Client: My target is a DUF2622 domain-containing protein from an unclassified Cupriavidus: MQYLVRVTIHNGTGEEYAALHKQMEAISFHRYVRDGSTGKYSVLPDATYIGERAEDGGSIRDAVSRIAATCAPAKAAPEVFVTLSSGTWWSGLRQAA

My starting nanobody, numbered sequentially, is: DVQLVESGGGLVQAGGSLGLSCAASGTISDWDMMGWYRQAPGKQREMVATSVTDSFTVYADSAKGRFTISRDNAKNTVYLQMNSLKPEDTAVYYCNYIEFDSLRRAKHYWGQGTQVTVSS

Predicted starting complex, target first:
């Protein structure tokens, strides 16, 4: 199933978000989408990720919540939102370098 | 308050296998995360493998396909099976325990480390 995941680390630093991006990539959640017509990749805004996993959405939420908390251990629990994605549409995204 | 005891390090030839274990004691919960990090001389400590939940494990790219993390909640013990070892795997391996408080804030605990040396 395809999921979209959004994470907020309150008052998060660039280093904390960099750690989060790396950890999300390690569980197959990417900050980019591929345009099927052009083959180009666009970067999703902020800490937004898309990925394919077999687990249910509650399991994804629980894993991401723990992972994000470890990226910013001195801070309040991160906000985590998980939804099933049946399609994606975007505008104004930066192209991946 | 968590105490961690690693074991299983040593000297092994390239292509060989080695198993690490880490037993946790003190204030322990099945909800908490356990994992393995390593630090080679002159390098930063890096994650190798983490058991996030029963159904979620995270591996560094360098470990995928060669290392396997497993966890025995009844014994509060995490294991790292390392196969197809390479000289670049030479490092001190640290057990990591991540406690979550009632506000879900993470606190890390570390073991003393166990040396793994892979000879060519």
């Amino acid at each position: 199933m395809q999921y979209l995941v959004r994470v907020t680390i309150h008052n998060g630093t660039g280093e904390e978000y960099a750690a989060l991006h790396k950890q999300m990539e390690a569980i197959s959640f990417h900050r980019y989408v591929r345009d099927g017509s052009t083959g180009k990749y666009s970067v999703l805004p902020d800490a937004t990720y898309i990925g394919e996993r077999a687990e249910d959405g509650g399991s994804i939420r629980d894993a991401v919540s723990r992972i994000a908390a470890t990226c910013a251990p001195a801070k309040a629990a991160p906000e985590v939102f998980v939804t099933l994605s049946s399609g994606t549409w975007w505008s104004g995204l930066r192209q991946a370098a | 308050d968590v105490q961690l005891v690693e074991s299983g390090g040593g000297l092994v030839q390239a292509g060989g296998s080695l198993g690490l274990s880490c037993a946790a004691s003190g204030t322990i919960s099945d909800w908490d995360m356990m994992g393995w990090y390593r630090q080679a001389p002159g390098k930063q400590r890096e994650m190798v493998a983490t058991s996030v939940t029963d159904s979620f494990t995270v591996y560094a790219d360098s470990a995928k396909g060669r290392f396997t993390i497993s966890r025995d909640n009844a014994k509060n013990t995490v294991y790292l099976q390392m196969n197809s070892l390479k000289p670049e795997d030479t490092a001190v391996y640290y057990c990591n325990y991540i406690e979550f408080d009632s506000l879900r804030r993470a606190k890390h605990y570390w073991g003393q480390g166990t040396q793994v040396t892979v000879s060519s």

Where do they meet?

Consultant: Mainly along the target helix bearing A63, R66, I67 and T70, flanked by I27 and the loop from P73 to P78. All structures and outcomes here are computed, not measured. Each variant is compared with the reference, the best design so far.

Client: What about F to L at position 56, F to Y at 100, R to Q at 104 and A to V at 106?

Consultant: In CDR2, F56 nestles among target I27, R53, E55, S59, I60 and A63. In CDR3, F100 touches target R66, A69 and T70, R104 hydrogen-bonds to S65, and A106 meets T70. The variant ranks far lower. It has no reliable pose, and no single mutation can be blamed.

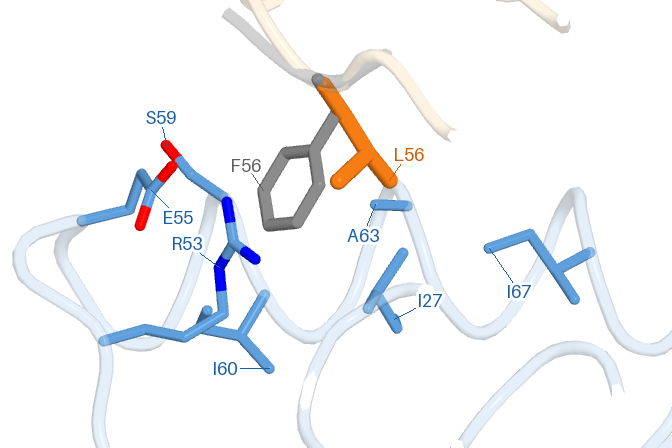
F to L at 56, overlaid on the earlier pose, with the old side chain gray, the new orange, and target residues including I27, I60 and A63 blue. Throughout, dashed lines are the polar contacts of just the one model drawn; the text counts only contacts that most of the models share.

Client: And F to Y at position 100 alone?

Consultant: That ring rests on target R66, A69 and T70. The mutation is predicted to diminish binding sharply. No dependable pose emerges; perhaps the added hydroxyl finds neither room nor a partner.

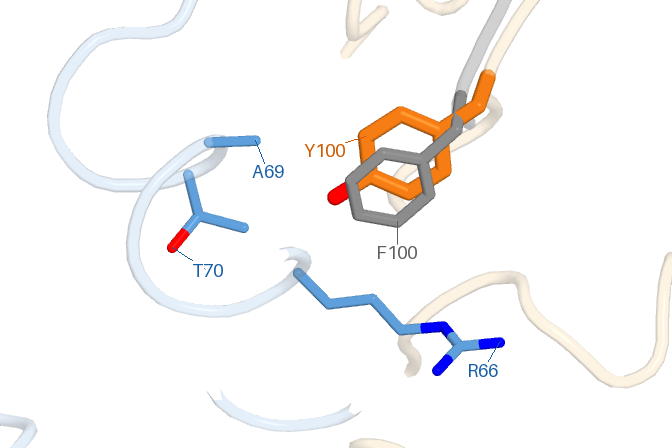
F to Y at 100, overlaid on the earlier pose beside target R66, A69 and T70.

Client: Suppose it accompanies T to Y at position 57, I to M at 98 and L to F at 103?

Consultant: I98 contacts target T70, while T57 and L103 only graze target I27 and A77. This comes out far behind in the prediction. Its placement is uncertain, and Y100 alone could account for the drop.

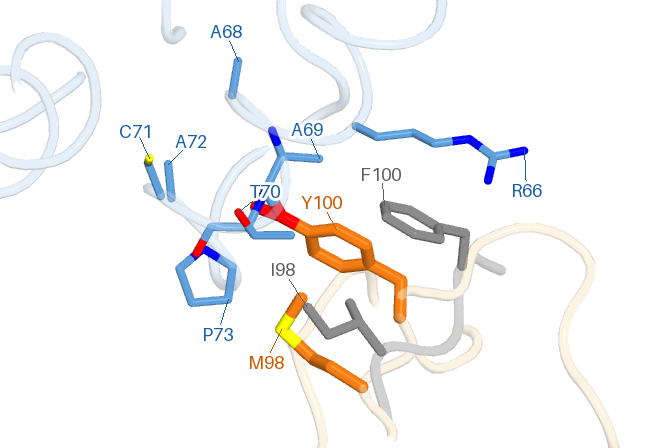
F to Y at 100 and I to M at 98, near target R66, A69 and T70.

Client: F to Y at position 56?

Consultant: F56 sits against target I27, I60 and their neighbors. Tyrosine ranks lower. Without a trustworthy pose, I can only infer that a hydroxyl suits this partly greasy pocket poorly.

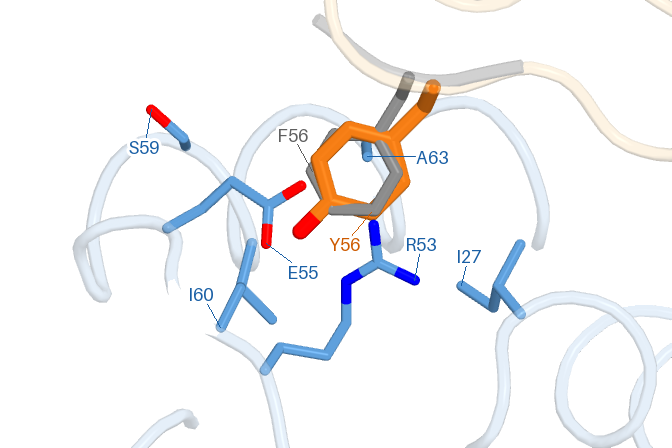
F to Y at 56, among target I27, R53 and I60.

Client: R to N at position 104, with R to P at 105?

Consultant: R104 reaches target S65 and A77, and R105 lies against target K75. The pair is predicted to diminish binding. The pose is unresolved; lost reach or a proline-constrained loop might be responsible.

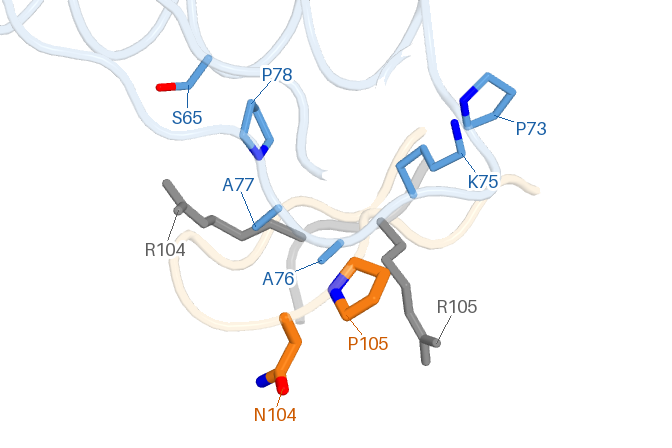
R to N at 104 and R to P at 105, near target S65, K75 and A77.

Client: W to G at position 31, with S to T at 55?

Consultant: W31, in CDR1, leans on target D62 and R66, and its backbone hydrogen-bonds to R66. Binder S55 skims target E55. The variant ranks higher and becomes the reference. G31 keeps the backbone bond, and T55 makes no lasting contact. The large ring seems dispensable, though neither mutation can be credited separately.

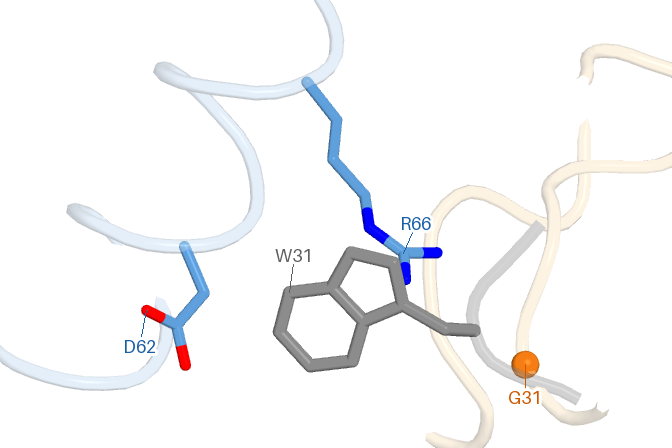
W to G at 31, beside target D62 and R66.

Client: V to A at position 58?

Consultant: V58 touches target A26 and I27. Alanine is predicted to boost binding and is carried forward. It retains only A26. Binder H108 gains target P73, while F100 loses target A69 and L103 loses a backbone bond to target A77. The smaller side chain may let the nanobody settle differently.

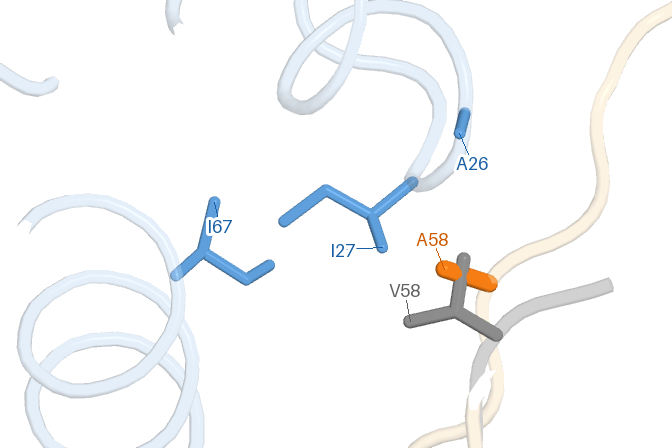
V to A at 58, near target A26 and I27.

Client: H to F at position 108?

Consultant: H108 contacts target T70 and P73 and hydrogen-bonds to T70's backbone. The ranking is essentially unchanged, so the reference stays. Phenylalanine keeps both contacts without the bond, suggesting that ring packing suffices.

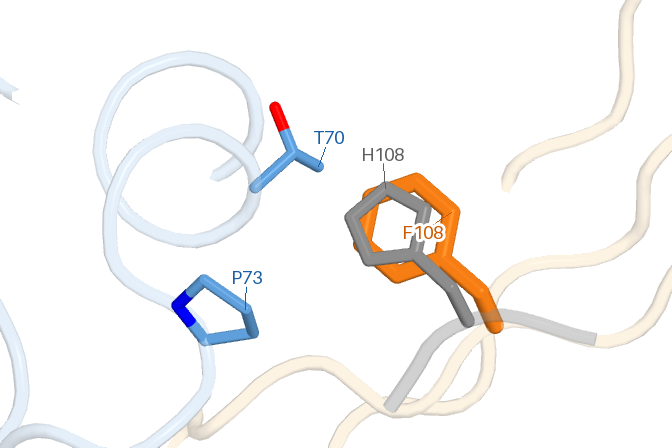
H to F at 108, beside target T70 and P73.

Client: A to E at position 106?

Consultant: A106 sits on target A69 and T70. Glutamate comes out far behind in the prediction. It touches target P73 instead, and binder H108 loses its hydrogen bond and P73 contact. A charge probably fits this largely nonpolar patch badly.

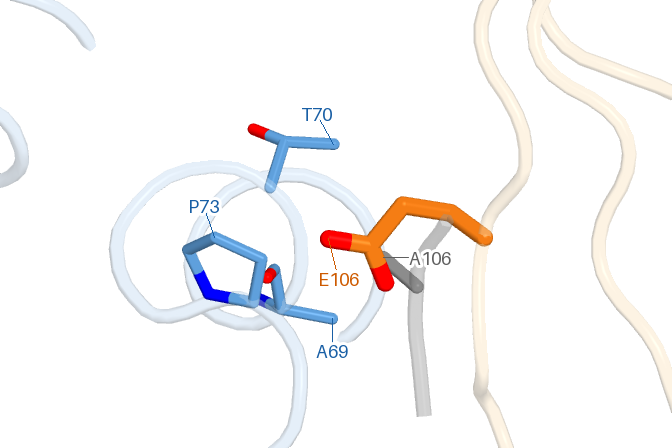
A to E at 106, near target A69, T70 and P73.

Client: L to R at position 103?

Consultant: L103 only brushes target A77. The variant ranks about level and is not kept. Arginine is just as peripheral, which probably explains the tolerance.

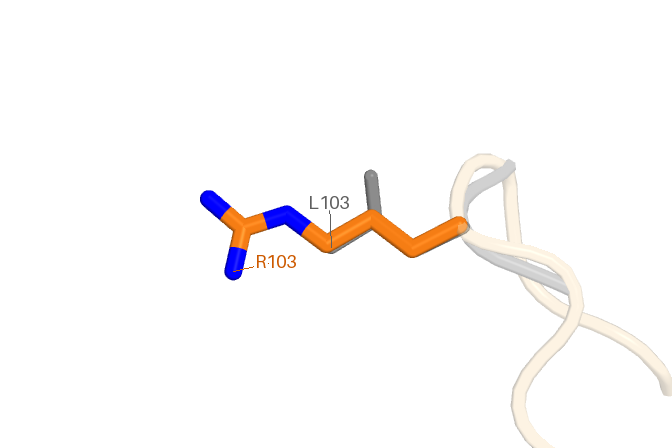
L to R at 103, with no target residue close enough to draw.

Client: G to E at position 31, with F to Q at 56?

Consultant: G31 bonds through its backbone to target R66, and F56 fills the pocket by target I27 and I60. Predicted binding diminishes greatly. There is no credible pose. I suspect the lost aromatic packing, but the glutamate may contribute.

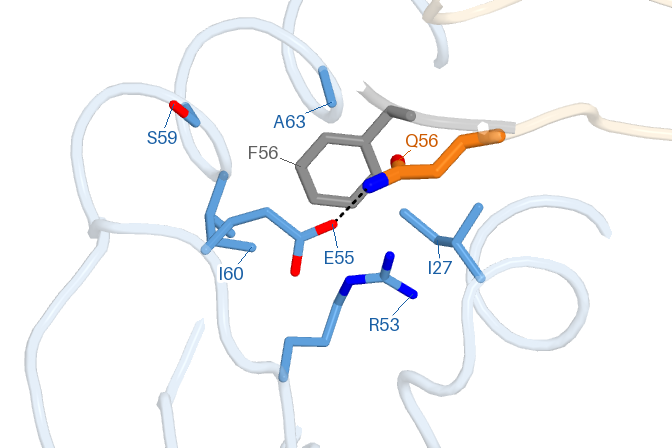
F to Q at 56, among target I27, R53 and I60.

Client: V to I at position 52, T to R at 55, T to Y at 57 and A to L at 106?

Consultant: V52 contacts target A63, R66 and I67, with a backbone bond to R66. T55 and T57 graze target E55 and I27, and A106 meets target A69 and T70. The combination ranks much lower. I52 preserves its contacts, R55 hydrogen-bonds to target S59, Y57 stays marginal, and L106 adds target P73. However, binder I98 and H108 lose their packing and hydrogen bond, respectively, with target T70, and R105 leaves target K75. Added bulk may displace CDR3, but the culprit is unclear.

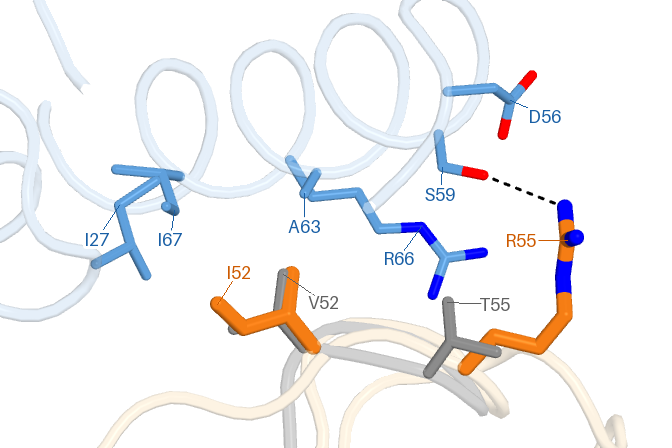
V to I at 52 and T to R at 55, near target S59, A63, R66 and I67.

Client: G to L at position 31?

Consultant: G31 offers just its backbone bond to target R66. Leucine makes no appreciable difference in the prediction, and the reference stands. The bond persists, so the backbone seems to matter most here.

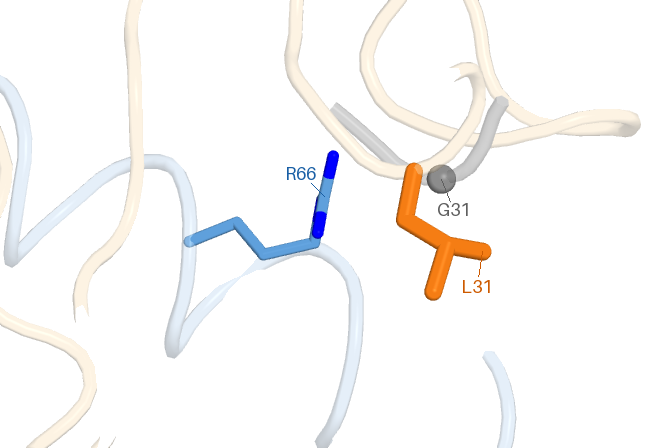
G to L at 31, beside target R66.

Client: M to F at position 33?

Consultant: M33 lies across target R66 and T70. Phenylalanine is predicted to diminish binding markedly. No pose is convincing; a rigid ring may not fit where flexible methionine does.

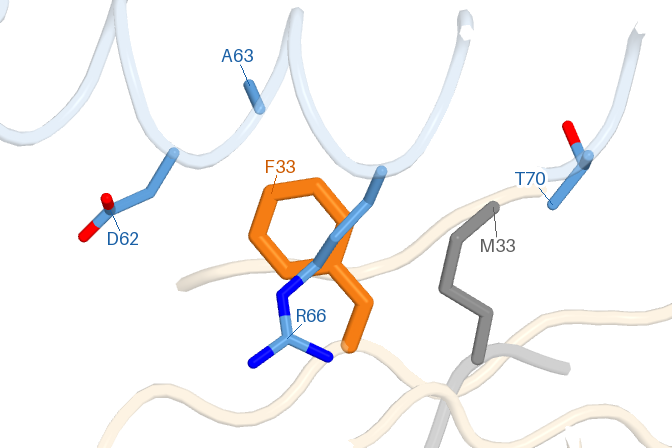
M to F at 33, near target R66 and T70.

Client: M to W at the same position?

Consultant: This replaces the same contacts with target R66 and T70. The variant ranks far lower. It too lacks a reliable pose, consistent with limited room against the helix.

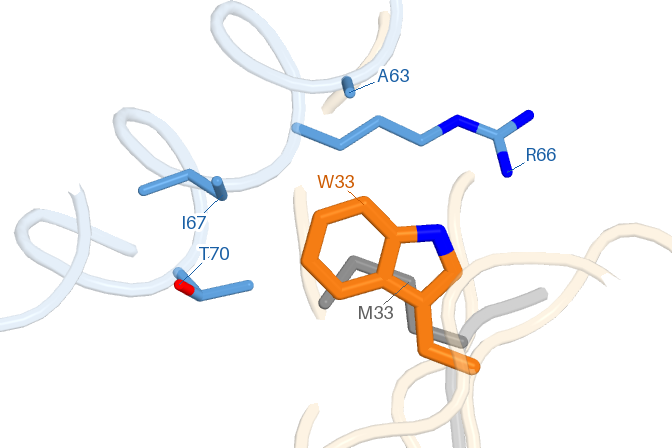
M to W at 33, near target R66, I67 and T70.

Client: V to I at position 52, I to V at 98, A to P at 106 and H to F at 108?

Consultant: V52 rests on target A63, R66 and I67. I98, A106 and H108 all meet target T70, with A106 also touching A69 and H108 touching P73. This comes out ahead in the prediction and becomes the reference. I52 and F108 keep the same packing partners, V98 eases away from T70, and P106 adds P73. Binder F100 gains target T70, and R104 bonds to target S65. Closer nonpolar fit may explain it, but no mutation earns individual credit; F108 alone is neutral.

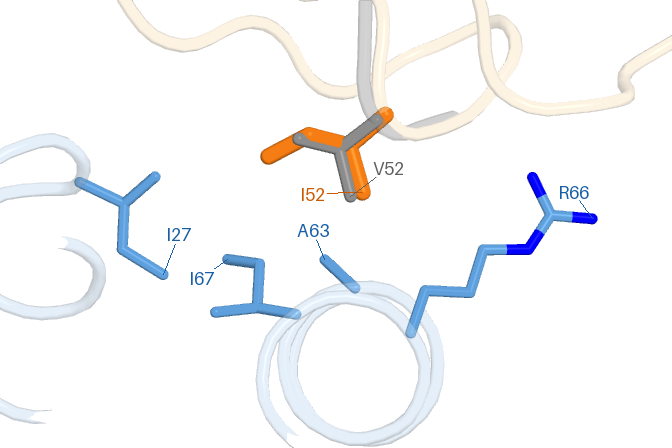
V to I at 52, beside target A63, R66 and I67.

Client: Which design is best overall?

Consultant: That one, which ranks far above the start, with moderate confidence in its predicted interface: DVQLVESGGGLVQAGGSLGLSCAASGTISDGDMMGWYRQAPGKQREMVATSITDTFTAYADSAKGRFTISRDNAKNTVYLQMNSLKPEDTAVYYCNYVEFDSLRRPKFYWGQGTQVTVSS

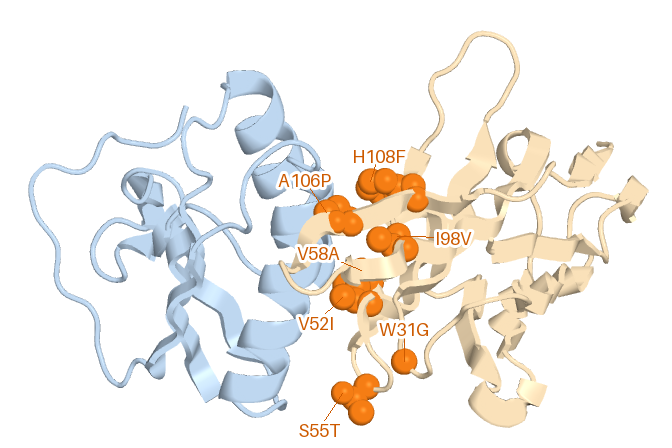
The final complex, target pale blue and binder pale orange, with side chains that differ from the start as orange spheres.

Client: So what does this target want?

Consultant: The predictions favor nonpolar packing along its helix. On the binder, that means phenylalanine at 56 in the I27 and I60 pocket, phenylalanine at 100 over R66 and T70, methionine at 33, and valine or isoleucine at 52. They favor alanine at 58, alanine or proline at 106, and histidine or phenylalanine at 108. The backbones of 31 and 52 bond to target R66, and R104 reaches target S65. Positions 31 and 103 allow some variety. They disfavor tyrosine at 56 or 100, aromatic rings at 33, glutamate at 106, and replacing R104 and R105 together with asparagine and proline.